Fitting a minibinder to a DUF3800 domain-containing protein

A tryptophan sits in a loop near the C-terminal end of the target, a DUF3800 domain-containing protein, offering a broad aromatic face to a binder. Nearby are strands bearing nonpolar side chains and helices carrying lysines and arginines. All structures and binding effects described here are predicted by computation, and none is measured.

The target sequence is: MEQPKLMDFHRFLDEAGDTTFYGKGKRNIIGSNGVSNVFILGMVKIKDPLDEVRDKINSLQNKITNDEFYHVPSVVKKIKKTGYYLHATDDIGEIRKEMFDLMKTINCSFEAVVGRKNIERYETKHKGKEEYFYADLLSHLLKNKLTKHQKLVLHISERGKSTKNHNLELAFLKAKQRFSRVKGNTEVKTNVVFNVNYPTKDPLLNLADYYCWSVQRVFEKGEMRFYNFLRDQISLVVDLYDTENYGDWMNYYDNKKNPLTSKNKISPPKH

The starting binder is: VLSLDDLNLDGLSADEGFDYLRSKYRKFYKLFKARGLDFFDDDDDDDDLSSEERAARKTKDIFENAFWKVADRR

Predicted structure:
Amino acid sequence: MEQPKLMDFHRFLDEAGDTTFYGKGKRNIIGSNGVSNVFILGMVKIKDPLDEVRDKINSLQNKITNDEFYHVPSVVKKIKKTGYYLHATDDIGEIRKEMFDLMKTINCSFEAVVGRKNIERYETKHKGKEEYFYADLLSHLLKNKLTKHQKLVLHISERGKSTKNHNLELAFLKAKQRFSRVKGNTEVKTNVVFNVNYPTKDPLLNLADYYCWSVQRVFEKGEMRFYNFLRDQISLVVDLYDTENYGDWMNYYDNKKNPLTSKNKISPPKH
Amino acid sequence: VLSLDDLNLDGLSADEGFDYLRSKYRKFYKLFKARGLDFFDDDDDDDDLSSEERAARKTKDIFENAFWKVADRR
Repeated sequence: MEQPKLMDFHRFLDEAGDTTFYGKGKRNIIGSNGVSNVFILGMVKIKDPLDEVRDKINSLQNKITNDEFYHVPSVVKKIKKTGYYLHATDDIGEIRKEMFDLMKTINCSFEAVVGRKNIERYETKHKGKEEYFYADLLSHLLKNKLTKHQKLVLHISERGKSTKNHNLELAFLKAKQRFSRVKGNTEVKTNVVFNVNYPTKDPLLNLADYYCWSVQRVFEKGEMRFYNFLRDQISLVVDLYDTENYGDWMNYYDNKKNPLTSKNKISPPKH
Repeated sequence: VLSLDDLNLDGLSADEGFDYLRSKYRKFYKLFKARGLDFFDDDDDDDDLSSEERAARKTKDIFENAFWKVADRR
């Protein structure tokens, strides 16, 4: 039986890492001074009622705000500045554990694309432009979501330059090109709407943040415990530019037979 | 060589879908490797590719799309 709400579907997207390749004087700074080795775009599909999930996350944030057990100086400062919102990078271990336990109660799935940074590929494939690098990754997340006669509302965490309207339109254009290669002249049927919003305003973006961070810990640090805890919900992670594994689809990591391991850690380039 | 009609994901769980796609692609991978078609940049211009190279890219594109669709079923 067709459902009226099948006309709209929602995805919640966040990023981990940055799109920075060069510092001052066009010096390669990948992996140095807080510049990430990889850039990650991740997308959460929530199968529970969205407002129920929002209520769960808001309740945890209220608990943290009102329970002095959590009130180390960094937490107190955050409460005063913005109110408490969950952000995996900033949250103390006790808060992270509460959020991870909460995440296991949510019926959702996560998929991500990981972009290894490489100067030669950046200059040739992406024309030395961060927006082309960003758009290439995002286009892979979008390309399989263009066949339904439905509205896709893509909720995106505001991240400054990477989430500018130009970059999102470039990614959508590239996604349509990839769609056409599979479907030929088939018209794109999905109405894609970008909803750039703040993690302080929509707690469902905080959910996406935690998944992205957990995958980032694998690629940047070789740290498996967060990924392993969430693995049943992380349906696909694609290491997009891992050329050694293209032929066998082994750069496509699923949660059962080809999961991520600590060997997915990226070493920084030597200077 | 491969059409969308050759991939049947109906009735498969996400885990069964991933297994099916890897198993199905292995035949094409052996074929592509034997003909030197096992690597190309997915952004290469169609005019820079032979007819056989374009067909190999389309096969890879179809499988990529299917992997993402299986993931999205979860």

This 74-residue binder meets the target with two helices and the acidic loop between them. Each round alters the incumbent, the best design so far, and is compared with it.

Round 1 makes the change E64H in the binder's second helix, where the glutamate lies against target Trp249 and Tyr252 and forms a salt bridge with Lys143. Predicted affinity falls. Histidine keeps the aromatic neighbors but loses the lysine, probably because a mostly neutral ring cannot replace a negative charge.

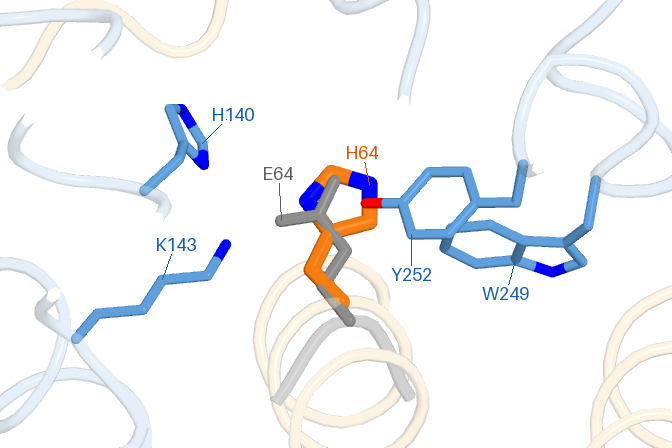
E64H with target His140, Lys143, Trp249 and Tyr252; in close-ups the old side chain is gray, the new one orange and the target blue. These views use one predicted model apiece and draw its polar contacts as dashes; a bond that most other predictions lack is treated as absent in the text.

Round 2 tries A71W, farther along that helix. The alanine touches target Leu236, and its backbone hydrogen-bonds to Ser235. The change is expected to reduce affinity. Tryptophan reaches Ser235, Leu236 and Asp254, but the binder shifts, the hydrogen bond disappears, and binder Asp15 and Phe18 lose their contacts. The ring seems too bulky for so close an approach.

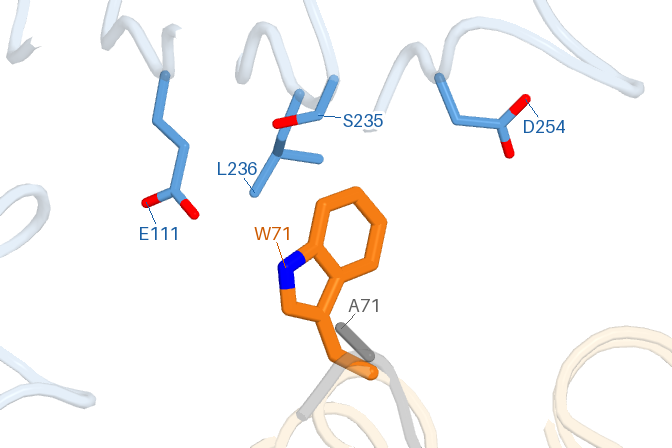
A71W with target Glu111, Ser235, Leu236 and Asp254, the old binder laid onto the new pose.

Round 3 moves to the first helix with F18L, replacing a ring that rests on target Leu236 and Asp254. Predicted affinity is lower. Leucine retains only Asp254, and binder Trp68 loses a backbone hydrogen bond to target Asn144. A branched side chain may fill this space less well than a flat ring.

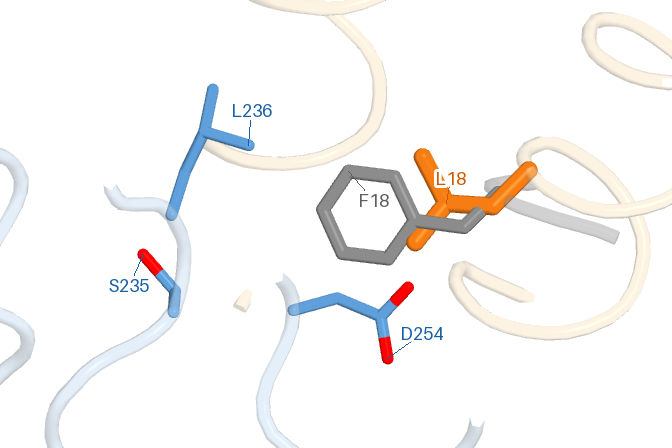
F18L with target Ser235, Leu236 and Asp254.

In round 4, R57T replaces a second-helix arginine that lies near the like charge of target Arg181. Predicted affinity drops. Threonine makes no lasting contact, and binder Asp42 loses its links to target Lys125 and Arg181. The arginine may help position the acidic loop, a benefit that could outweigh its repulsion.

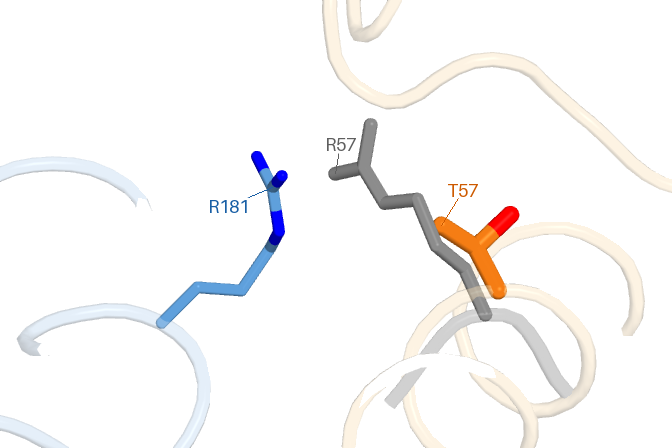
R57T with target Arg181.

Round 5 returns to the phenylalanine beside target Leu236 and Asp254 with F18Y. Predicted affinity is about the same. Tyrosine keeps Asp254 and trades Leu236 for a hydrogen bond to the Ser235 backbone. Both tyrosine and leucine give up Leu236, so that loss alone is unlikely to explain their different outcomes.

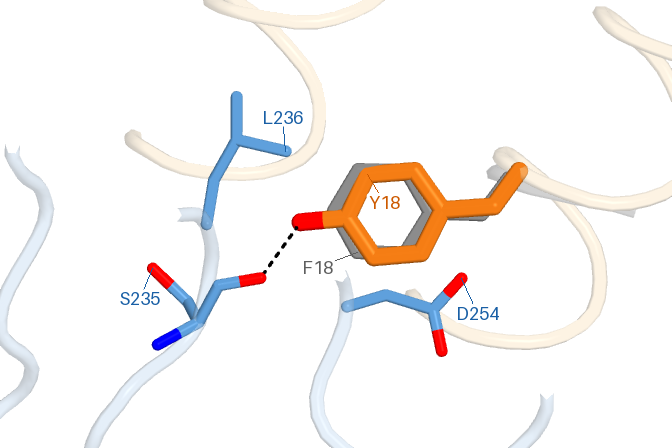
F18Y with target Ser235, Leu236 and Asp254.

Round 6 tests L4S in the binder's N-terminal loop, where leucine leans on target Val182 and Lys183. The change is expected to leave affinity much as it was. Serine finds no steady partner, suggesting that this peripheral contact contributes little.

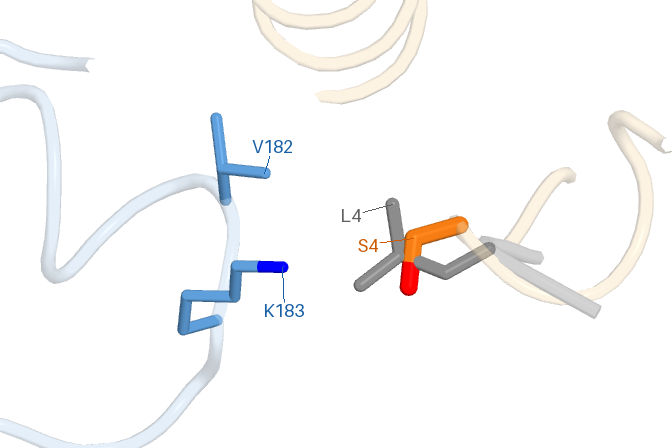
L4S with target Val182 and Lys183.

Round 7 brings D19Q to the first helix, whose aspartate forms a salt bridge with target Lys257. Predicted affinity holds steady. Glutamine still touches the lysine, without the charge pairing. Salt bridges open to water often yield little net benefit, and this may be one.

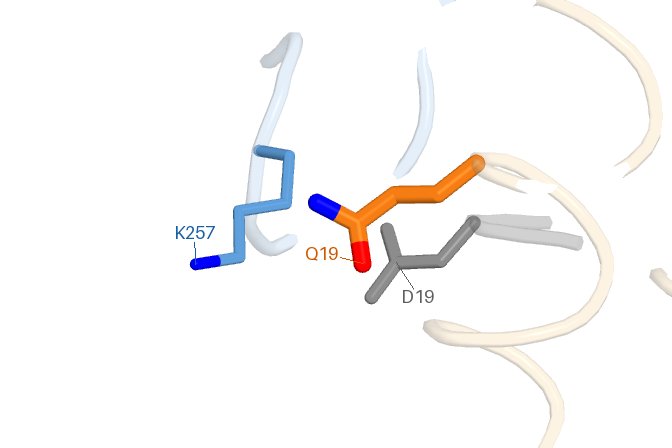
D19Q with target Lys257.

Round 8 makes R22Y, one turn along. The arginine hydrogen-bonds to the backbone of target Tyr252 and pairs with Asp254. Predicted affinity rises, and this design becomes the incumbent. Tyrosine lies against Met250, Tyr252, Asp254, Lys257 and Asn258, hydrogen-bonding to the Tyr252 backbone and to both backbone and side chain of Asp254. Binder Tyr29 and Phe32 also move against target Trp249, displacing Phe63 and Glu64 as its partners. A ring with a polar tip probably suits this stretch because it covers surface while satisfying polar groups.

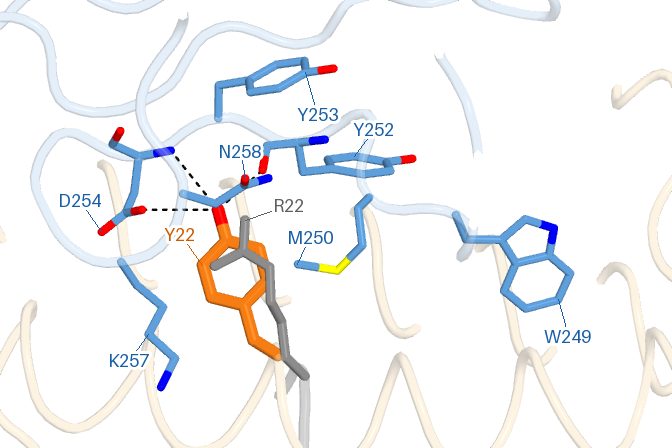
R22Y with target Trp249, Met250, Tyr252, Tyr253, Asp254, Lys257 and Asn258.

Round 9 introduces W68N in the second helix. The tryptophan occupies a largely nonpolar pocket formed by target Glu111, Val113, Leu141, Asn144, Leu236 and Val238. Predicted affinity falls sharply. The variant cannot be placed reliably on the target, so its contacts are unknown. A small polar amide would presumably leave the pocket unfilled and the binder without an anchor.

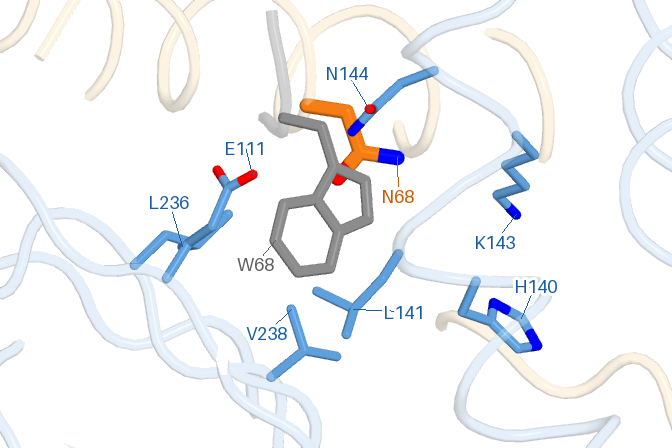
W68N with target Glu111, His140, Leu141, Lys143, Asn144, Leu236 and Val238, the variant laid onto the earlier design's pose.

Round 10 tries W68F in the same pocket. This change is expected to enhance affinity, and it joins R22Y in the incumbent. Phenylalanine keeps all the tryptophan's partners except Val113, while binder Ile62 reaches target Val182 and binder Asn65 hydrogen-bonds to Lys143. The smaller ring may preserve the nonpolar anchor while letting the helix settle more comfortably.

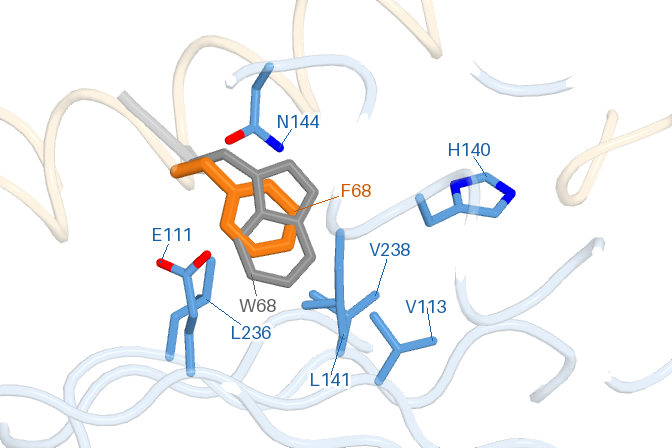
W68F with target Glu111, Val113, His140, Leu141, Asn144, Leu236 and Val238.

Round 11 makes F18Q, at a phenylalanine that now touches only target Asp254. Predicted affinity is lower. Glutamine hydrogen-bonds to that aspartate, but binder Tyr22 loses its own hydrogen bonds to it and its packing against Tyr252. Taken with the leucine and tyrosine variants, this suggests that position 18 needs an aromatic ring, here perhaps to support its neighbor.

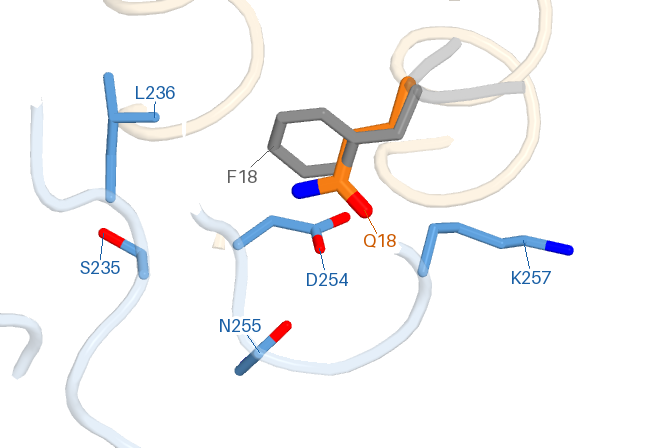
F18Q with target Ser235, Leu236, Asp254, Asn255 and Lys257.

In round 12, Y29K replaces a first-helix tyrosine resting on target Trp249. Predicted affinity hardly moves, and the incumbent stays. Lysine touches Met250 instead, its long hydrocarbon stem perhaps making up for the lost ring.

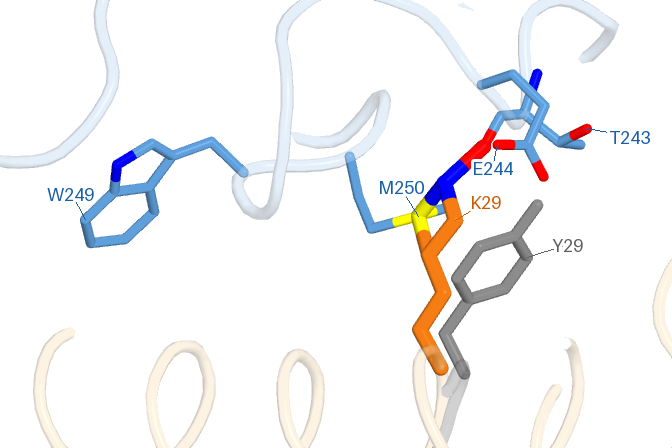
Y29K with target Thr243, Glu244, Trp249 and Met250.

Round 13 tests Y25M, a turn earlier, where tyrosine meets target Trp249, Met250 and Tyr252. No clear change in affinity is predicted. Methionine keeps both aromatic partners, and binder Tyr29 gains a hydrogen bond to the backbone of target Gly247. A flexible nonpolar chain appears sufficient here.

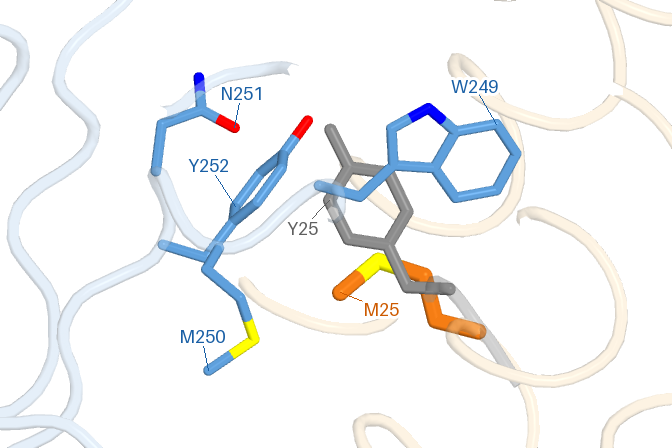
Y25M with target Trp249, Met250, Asn251 and Tyr252.

Round 14 turns to the acidic loop with D42E, lengthening an aspartate that only grazes target Lys125 and Arg181. Predicted affinity is essentially unchanged. Glutamate forms salt bridges with Lys125 and Arg178 and a hydrogen bond to His140, but also approaches the like charge of Asp136. The gains and the repulsion may cancel.

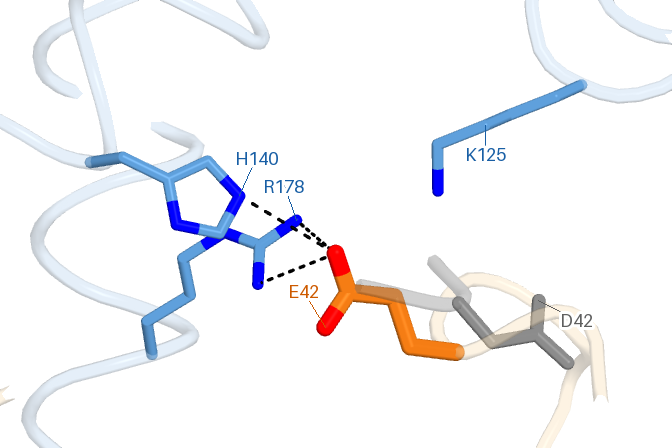
D42E with target Lys125, His140 and Arg178.

Round 15 combines Y29K and N65D. The tyrosine rests on target Trp249, and the asparagine, in the second helix, hydrogen-bonds to Lys143. Predicted affinity stays level, so neither change is kept. The new lysine touches Trp249 and the aspartate forms a salt bridge with Lys143. Since Y29K alone was also neutral, the added charge pairing seems to offer little over the hydrogen bond.

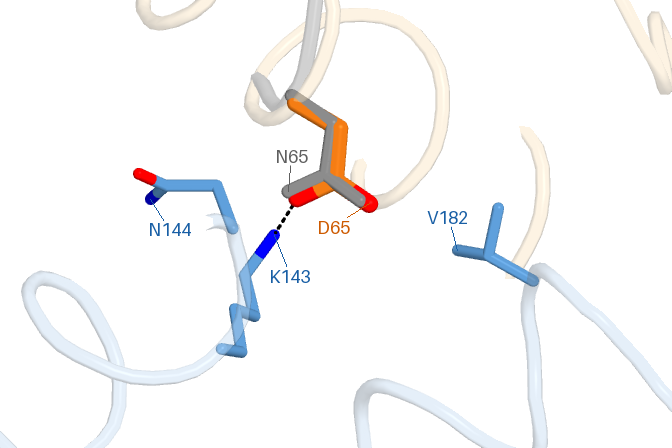
N65D with target Lys143, Asn144 and Val182.

Round 16 combines F39Y and N65D. The phenylalanine, in the binder's central loop, has no steady target contact in the incumbent, while the asparagine hydrogen-bonds to target Lys143. Predicted affinity is higher, and both changes are kept. Tyrosine hydrogen-bonds to the Thr243 backbone and lies against Gly247, the aspartate again pairs with Lys143, and binder Phe32 and Lys60 regain contact with target Trp249. The hydroxyl may tether the loop, but F39Y is never tested alone, so the gain belongs to the pair.

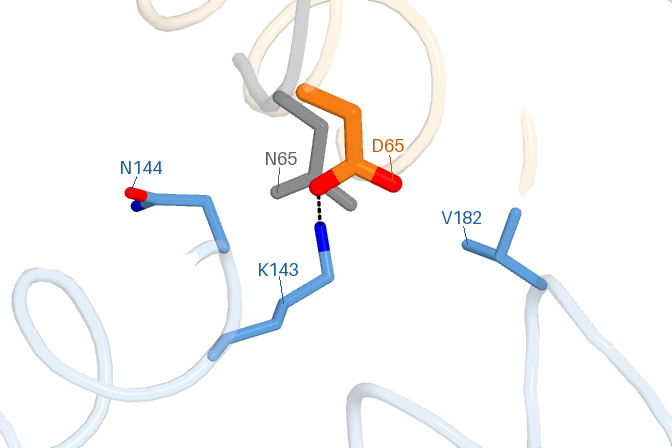
N65D with target Lys143, Asn144 and Val182.

The best design overall is this last incumbent, carrying R22Y, F39Y, N65D and W68F. Its interface is modelled with confidence, and its predicted affinity is far higher than that of the starting binder.

Its sequence is: VLSLDDLNLDGLSADEGFDYLYSKYRKFYKLFKARGLDYFDDDDDDDDLSSEERAARKTKDIFEDAFFKVADRR

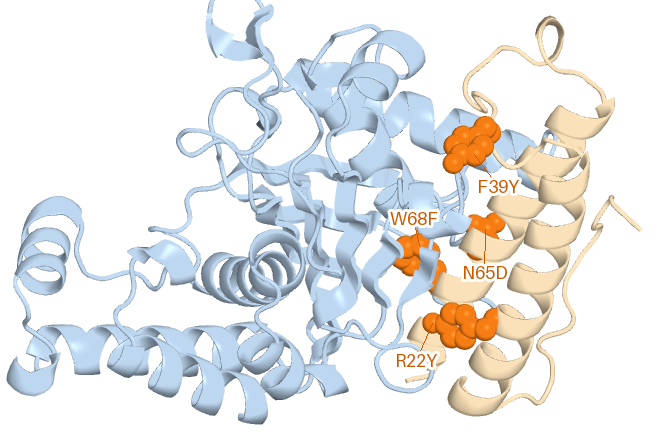
The final complex, with the target pale blue, the binder pale orange and side chains that differ from the start as orange spheres.

The predictions favor a binder anchored by aromatic rings. Position 68 needs a hydrophobic ring in the pocket lined by target Leu141, Leu236 and Val238, with phenylalanine preferred to tryptophan. Position 22 favors tyrosine along the target stretch from Tyr252 to Asn258, with phenylalanine or tyrosine beside it at position 18. Around target Trp249 the requirements are looser, and binder positions 25 and 29 accept methionine and lysine, respectively.

Among the polar contacts, the predictions favor glutamate at position 64 facing target Lys143, arginine at 57, and tyrosine at 39 together with aspartate at 65. The acidic loop complements target Lys125, Lys174 and Arg178, although extending its reach at position 42 brings no predicted gain, and positions 4 and 19 appear tolerant. The choices to avoid are a small polar residue at 68, a bulky one in place of Ala71, loss of the ring at 18 and loss of the charge at 64.